# A nanobody against a HicB-like antitoxin

The target, a HicB-like antitoxin domain-containing protein from Enterobacterales: MRYPVFVFMTKSGTYDGYFVDAIGCFFAGDTFDEALRDAELSFKQYMEVLAEDGGHTPAPSDEAACIDDPRLAQDNGVLAFVEIVHQA

The starting nanobody: QVQLQESGGGLVQAGGSLRLSCAASGTISHDYINGWYRQAPGKQREWVAGINRDGEAYYADFVKGRFTISRDNAKNTVFLQMNSLKPEDTAVYYCNRRYTRSGGGSYPWGKGTQVTVSS

This is the structural model for those sequences.
């Protein structure tokens, strides 16, 4: 499944980001590509905690819903997508 | 191995204040995102606040200016100052710290610290 993320360049020139559909699921990297790789790991860990708490993995928002999200413009972010493979 | 230890919880009247601490045992470098989460009985763990490597703070909408996250890198400790506490803030509070170096991830969750706000 393809999940939308917002990615922002930090003051120090690294990248921070978060999942649109997973409040508190943050990731980071020294480069944009490293940040996207960390996003996959971070979401996997988020899913593990969610399962322990009796919750279900959220459905991804589509691109149209994300373009109008005020958080994207607020921090001059970039919309990207992360492919998440759900474990059996 | 790094272990996280939350402290500073307790019983407080509505409108009161508490200051939570998250200390790391072991050697730890400056990480990217440090956050506070909470879990009330029968509910999922929910994000409260975060602070990035540059010291920029982020808060969940329900915080509404009542909480302040901060970090003391010299003491390897993250804090959550909680003011104007409400009964709905009653929960176990956990800290989480992420690292992004090769192999990236989060350090293991601690046991948390109980915050109980009486009406």
């Amino acid at each position: 499944m393809r999940y939308p993320v917002f990615v922002f360049m930090t003051k120090s020139g690294t990248y921070d980001g978060y999942f649109v559909d997973a409040i508190g699921c943050f990731f980071a990297g020294d480069t944009f590509d490293e940040a996207l790789r960390d996003a996959e790991l971070s979401f996997k860990q988020y899913m593990e905690v969610l399962a322990e708490d009796g919750g279900h993995t959220p459905a991804p928002s589509d691109e149209a819903a994300c373009i109008d999200d005020p958080r994207l413009a607020q921090d001059n972010g970039v919309l990207a997508f992360v492919e998440i493979v759900h474990q059996a | 191995q790094v272990q996280l230890q939350e402290s500073g919880g307790g019983l407080v009247q509505a409108g009161g204040s508490l200051r939570l601490s998250c200390a790391a045992s072991g050697t730890i470098s400056h990480d990217y995102i440090n956050g506070w989460y909470r879990q009330a009985p029968g509910k999922q763990r929910e994000w409260v606040a975060g602070i990035n490597r540059d010291g920029e703070a982020y808060y969940a909408d329900f915080v509404k200016g009542r909480f302040t996250i901060s970090r003391d890198n010299a003491k390897n400790t993250v804090f959550l100052q909680m003011n104007s506490l409400k009964p709905e803030d009653t929960a176990v509070y956990y800290c989480n710290r992420r690292y992004t170096r090769s192999g990236g991830g989060s350090y293991p969750w601690g046991k948390g610290t109980q915050v109980t706000v009486s009406s």

Residues are numbered sequentially along each chain, not by an antibody scheme. All structures and binding effects described here are computed, and none has been measured.

The site spans the target's strands, which carry Phe8, Asp16, Phe26 and Ala28, and a helical stretch from Glu34 to Asp53. The binder's CDR1 lies against the strands, CDR2 reaches the loop around Ser12, and CDR3 meets Asp38, Ser42 and Gln45. Framework residues also take part, with the binder's Arg45 forming a salt bridge to target Asp53. Each mutant is compared with the working design, initially the starting nanobody.

## CDR1 and the surrounding loops

The first mutant combines Y32W, I33P and S106A, and is predicted to be harmful. Binder Tyr32 packs on target Ala28 and Gly29 and hydrogen-bonds to Asp30, while Ile33 rests on target Phe26. Neither replacement holds a steady contact. Ala106 trades a hydrogen bond to target Gln45 for packing, and the pose shifts, so no single mutation can be blamed.

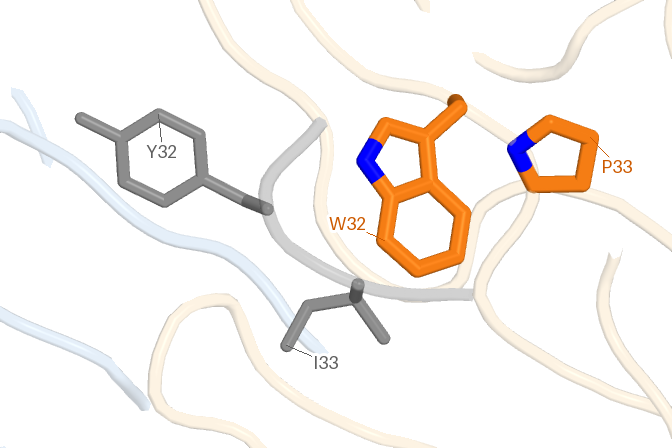
Y32W and I33P, with the old binder laid onto the new pose, old side chains gray and new ones orange; target residues, blue elsewhere, are too distant to be drawn. The close-ups each come from a single predicted structure, whose polar contacts are dashed; some don't hold up in repeat predictions, and the text doesn't count them.

Pairing I33N with Y99W is expected to hurt. The polar Asn33 gives up the packing on target Phe26 and only grazes Phe27. Trp99 loses the tyrosine's faint contact with target Asp38, so its extra bulk adds nothing steady.

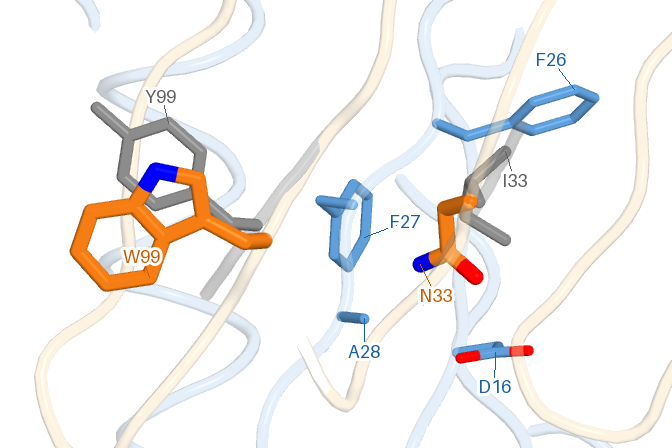
I33N and Y99W near target Asp16, Phe26, Phe27 and Ala28.

D54T with R98L is predicted to be very harmful. Binder Asp54 hydrogen-bonds to target Thr10, Lys11 and Ser12, and Arg98 forms a salt bridge with target Asp38 while contacting Phe26, Ser42 and Gln45. With both polar side chains replaced, the mutant cannot be placed reliably, and their separate effects are unknown.

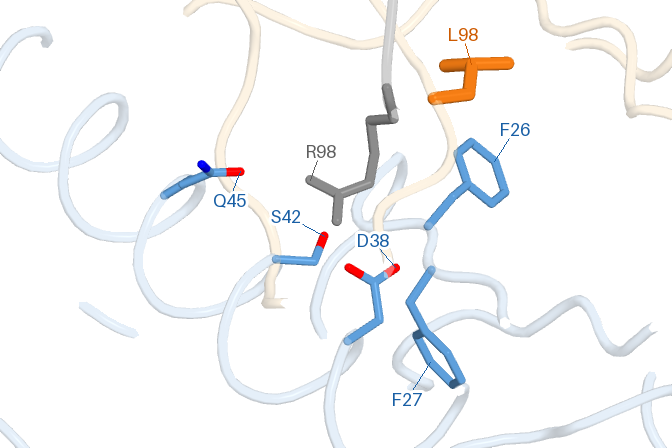
R98L laid onto the earlier pose, with target Phe26, Asp38, Ser42 and Gln45.

On its own, I33K is expected to hurt. Lysine touches more of the target than isoleucine does, adding Phe27 and Ala28 to Phe26. The likely cost is an unpaired charge against a nonpolar patch: more contact need not mean a better fit.

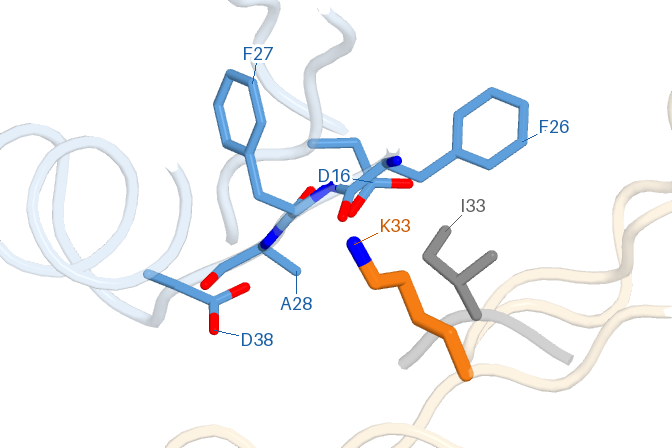
I33K beside target Phe26, Phe27 and Ala28.

For I33S with N52G, the prediction is harmful. Ser33 still meets target Phe26, but with less nonpolar surface, and glycine cannot make Asn52's hydrogen bond to target Asp16. Binder Tyr58 picks up contacts with target Asp16 and Phe8, apparently without making up the loss.

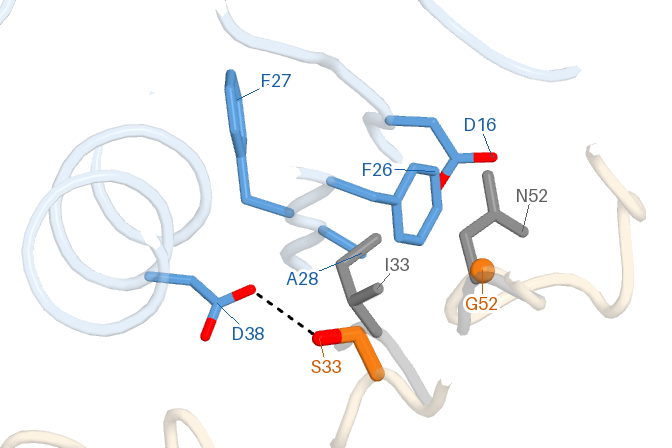
I33S and N52G near target Asp16 and Phe26, with the old binder laid onto the new pose.

## CDR3 and the helix around Asp38

T100A plus G105P is expected to hurt. Ala100 only brushes target Ala28, where threonine packs, and Pro105 loses glycine's light contacts with the helix. Proline may also restrict the loop. New salt bridges from binder Arg45 and Arg101 to target Glu52 and Asp30 do not rescue the mutant.

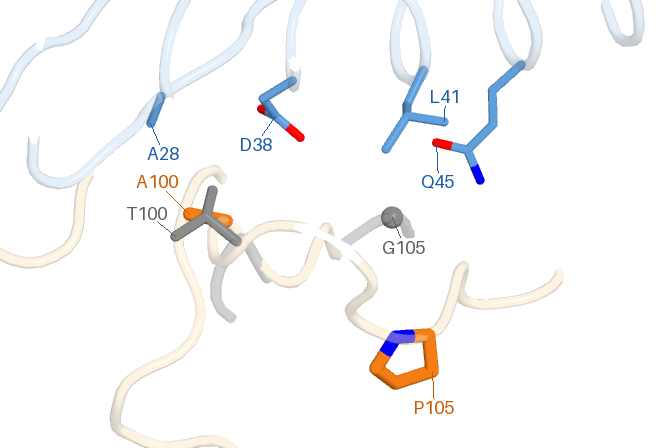
T100A and G105P with target Ala28, Asp38, Leu41 and Gln45.

E56R, R98M and T100Q together are expected to help. Arg56 forms a salt bridge with target Asp75, where glutamate has no steady partner. Met98 gives up arginine's salt bridge to target Asp38 and packs on Phe26. Gln100 leaves target Ala28 to lie along Leu41, Ser42 and Gln45, its backbone hydrogen-bonding to Asp38. Any of these could contribute, and all three enter the working design.

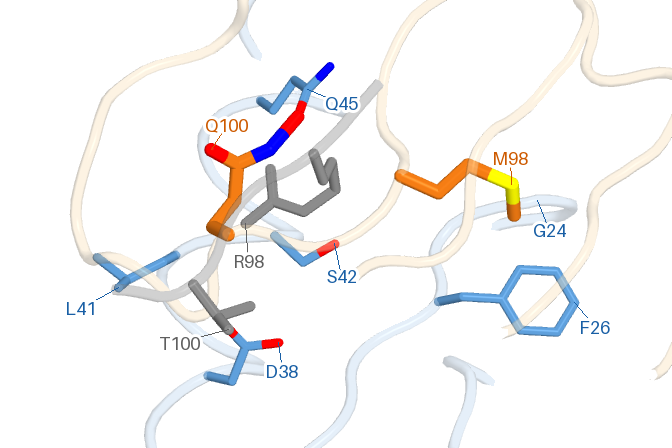
R98M and T100Q among target Phe26, Asp38, Leu41, Ser42 and Gln45, with the old binder laid onto the new pose.

The combination of M98E, R101E and S106V is predicted to be very harmful. Glu98 replaces packing on target Phe26 with a negative charge near Asp38, probably a repulsive pairing. Glu101 loses the backbone hydrogen bond that Arg101 makes to that same aspartate. Val106 packs on target Gln45, but the pose shifts and binder Asp54 loses hydrogen bonds.

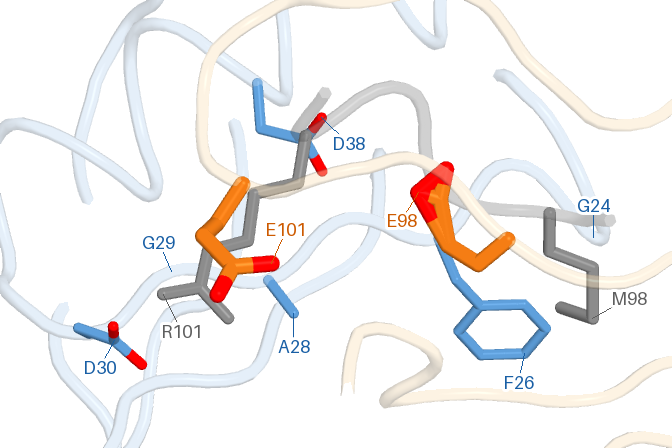
M98E and R101E near target Phe26, Asp30 and Asp38.

## The aromatic patch between CDR2 and CDR3

R53D with Y58R is expected to hurt. Replacing binder Arg53 removes a salt bridge to target Asp30. Tyr58 by now packs on target Phe8 and Phe26 and hydrogen-bonds to Asp16. Arginine keeps only Phe8 of these, reaching Tyr18 and Asp75 instead. Binder Arg45 also loses its salt bridges.

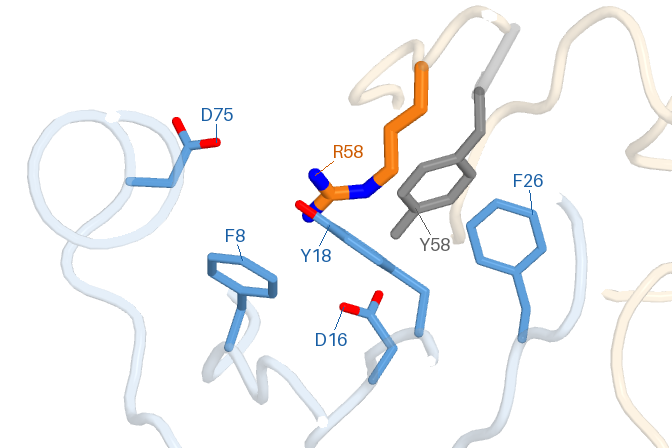
Y58R with target Phe8, Asp16, Tyr18, Phe26 and Asp75.

Introducing M98R and Y99R is predicted to be harmful. Arg98 restores the salt bridge to target Asp38 but gives up methionine's packing on Phe26. Arg99 finds no steady partner, whereas Tyr99 in the working design lies on target Phe26, Phe27 and Ala28.

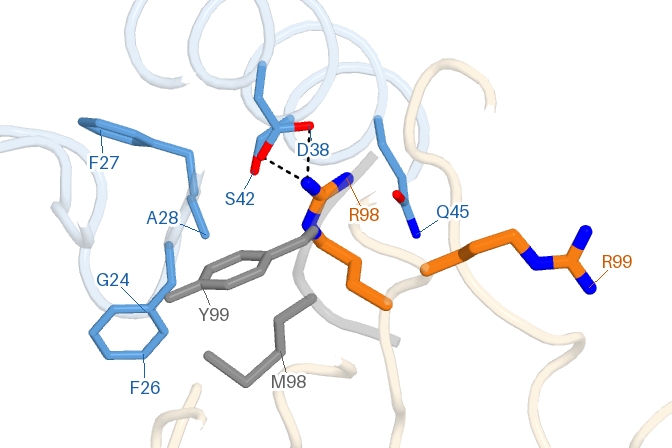
M98R and Y99R beside target Phe26, Phe27, Ala28 and Asp38.

The single mutation Y58K is expected to hurt badly. Lysine gains a salt bridge to target Asp75 but abandons Phe8, Phe26 and Asp16, and binder Arg53 loses its bridge to target Asp30. One charge pair seems a poor substitute for a ring that both packs and hydrogen-bonds.

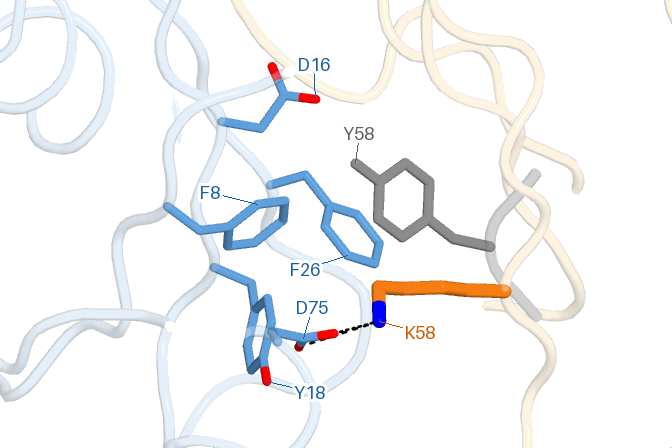
Y58K with target Phe8, Asp16, Phe26 and Asp75.

Y58T with Y99F is predicted to be very harmful. No dependable pose emerges, so there are no new contacts to read. Phe99 drops only a hydroxyl while Thr58 drops the whole ring, which makes position 58 the likelier cause, though this pair cannot settle it.

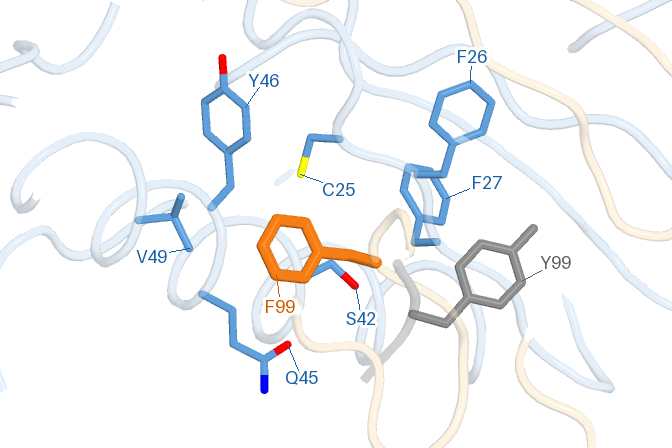
Y99F with target Phe26, Phe27, Gln45 and Tyr46.

A mutant carrying Y58L and R101N is expected to hurt severely. Leu58 packs on target Tyr18, Ile23 and Phe26 but leaves Phe8 and Asp16. Asn101 loses the backbone hydrogen bond to target Asp38 and just skims Leu41, and the pose moves.

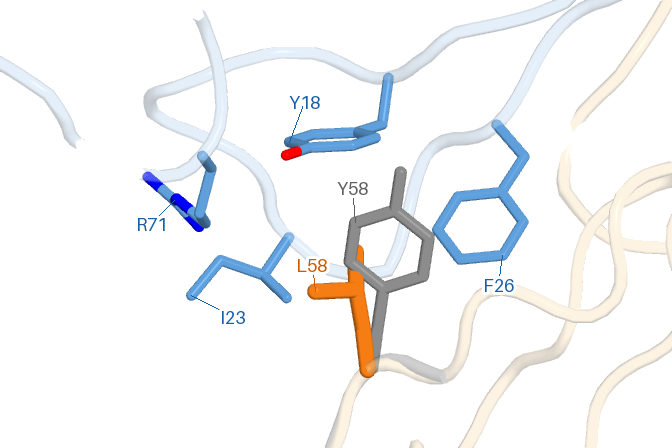
Y58L near target Tyr18, Ile23 and Phe26, with the old binder laid onto the new pose.

A57P with R101I is predicted to be helpful. Ile101 keeps the backbone hydrogen bond to target Asp38 and adds nonpolar packing on Ala28. Position 57 has no steady target contact before or after, though proline might stiffen CDR2. Their shares cannot be separated, and both join the working design.

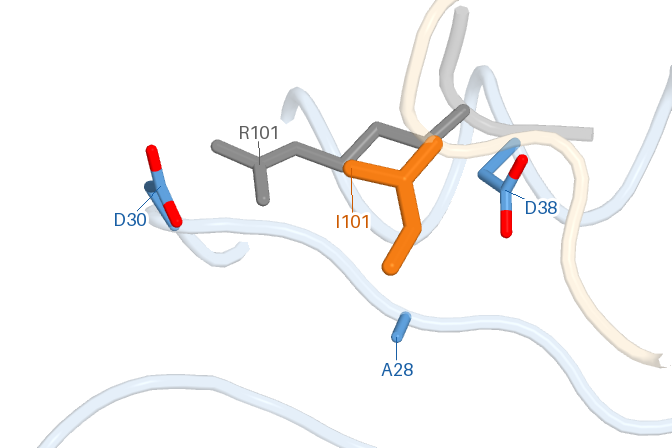
R101I with target Ala28, Asp30 and Asp38.

Together, D54L, Y99I and I101K are expected to do serious harm. Leucine cannot reproduce Asp54's side-chain hydrogen bonds to target Thr10 and Ser12, and the other two mutations replace side chains that pack around target Ala28. With no reliable pose, the cause stays open.

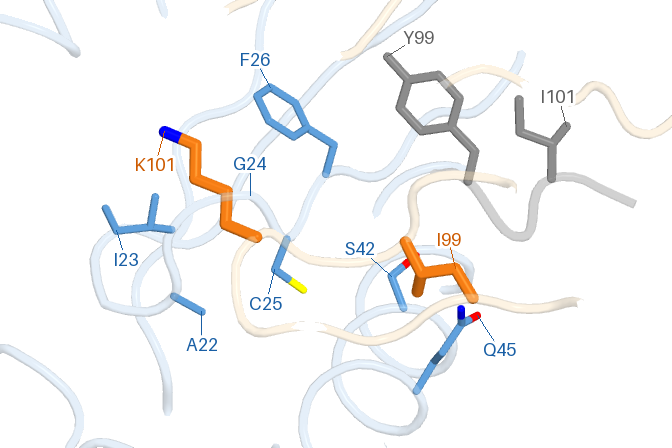
Y99I and I101K laid onto the earlier pose, with target Ile23, Phe26, Ser42 and Gln45.

Y58I alone is predicted to be very harmful. Isoleucine retains target Phe26 but loses Phe8 and the hydrogen bond to Asp16, and binder Asp54 loses its hydrogen bonds to target Thr10 and Ser12. Nonpolar bulk alone seems insufficient here.

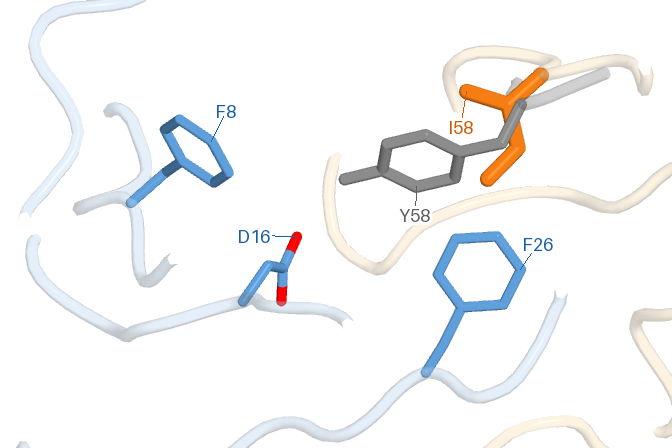
Y58I with target Phe8, Asp16 and Phe26.

Y99S is expected to help. Serine makes only glancing contacts where tyrosine packs on target Phe26, Phe27 and Ala28, so its own contacts do not explain the gain. Binder Tyr32, however, regains target Ala28, Gly29 and its hydrogen bond to Asp30, while Ile101 leaves Ala28. A small side chain may give CDR1 room to settle. The mutation is kept.

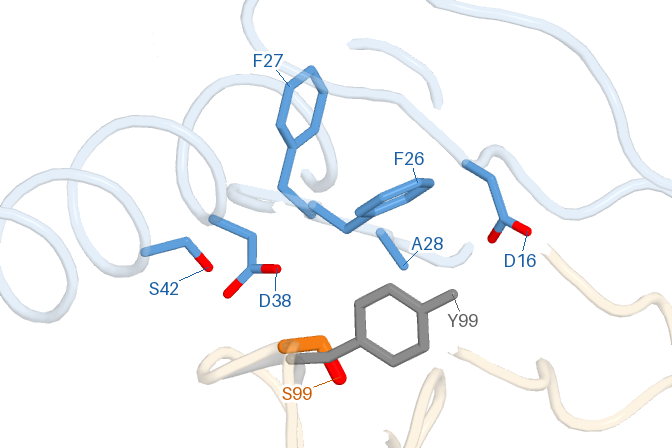
Y99S with target Phe26, Phe27, Ala28, Asp38 and Ser42.

## What the target wants from a binder

The best design carries E56R, A57P, R98M, Y99S, T100Q and R101I. It is predicted to be far better than the start, with a confidently modelled interface.

Its sequence: QVQLQESGGGLVQAGGSLRLSCAASGTISHDYINGWYRQAPGKQREWVAGINRDGRPYYADFVKGRFTISRDNAKNTVFLQMNSLKPEDTAVYYCNRMSQISGGGSYPWGKGTQVTVSS

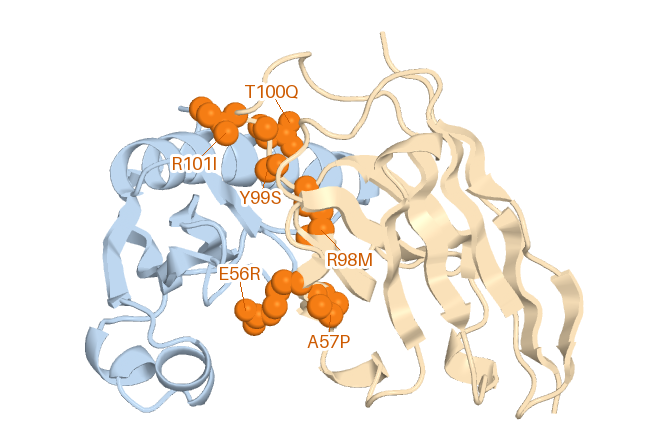
The final complex, with the target pale blue, the binder pale orange and side chains that differ from the start as orange spheres.

The predictions favor nonpolar cover for target Phe26, supplied by binder Ile33, Trp47, Tyr58 and Met98. The clearest preference is for tyrosine at 58, which also reaches target Phe8 and Asp16. Around this patch, they favor keeping the hydrogen bonds from binder Tyr32, Asn52 and Asp54 to target Asp30, Asp16 and the Thr10–Ser12 region, respectively.

In CDR3, they favor a small serine at 99, with Gln100 and Ile101 packing along the target helix and bonding to Asp38 through their backbones. Positive charge appears to suit the edges, where binder Arg56 meets target Asp75 and the never-mutated Arg45 meets Glu52 and Asp53. Support for Arg56, Pro57, Met98, Gln100 and Ile101 comes only from combined mutations.

The predictions argue against polar or charged residues at binder position 33, acidic side chains near target Asp38, and trading Tyr58 for a salt bridge or for aliphatic packing.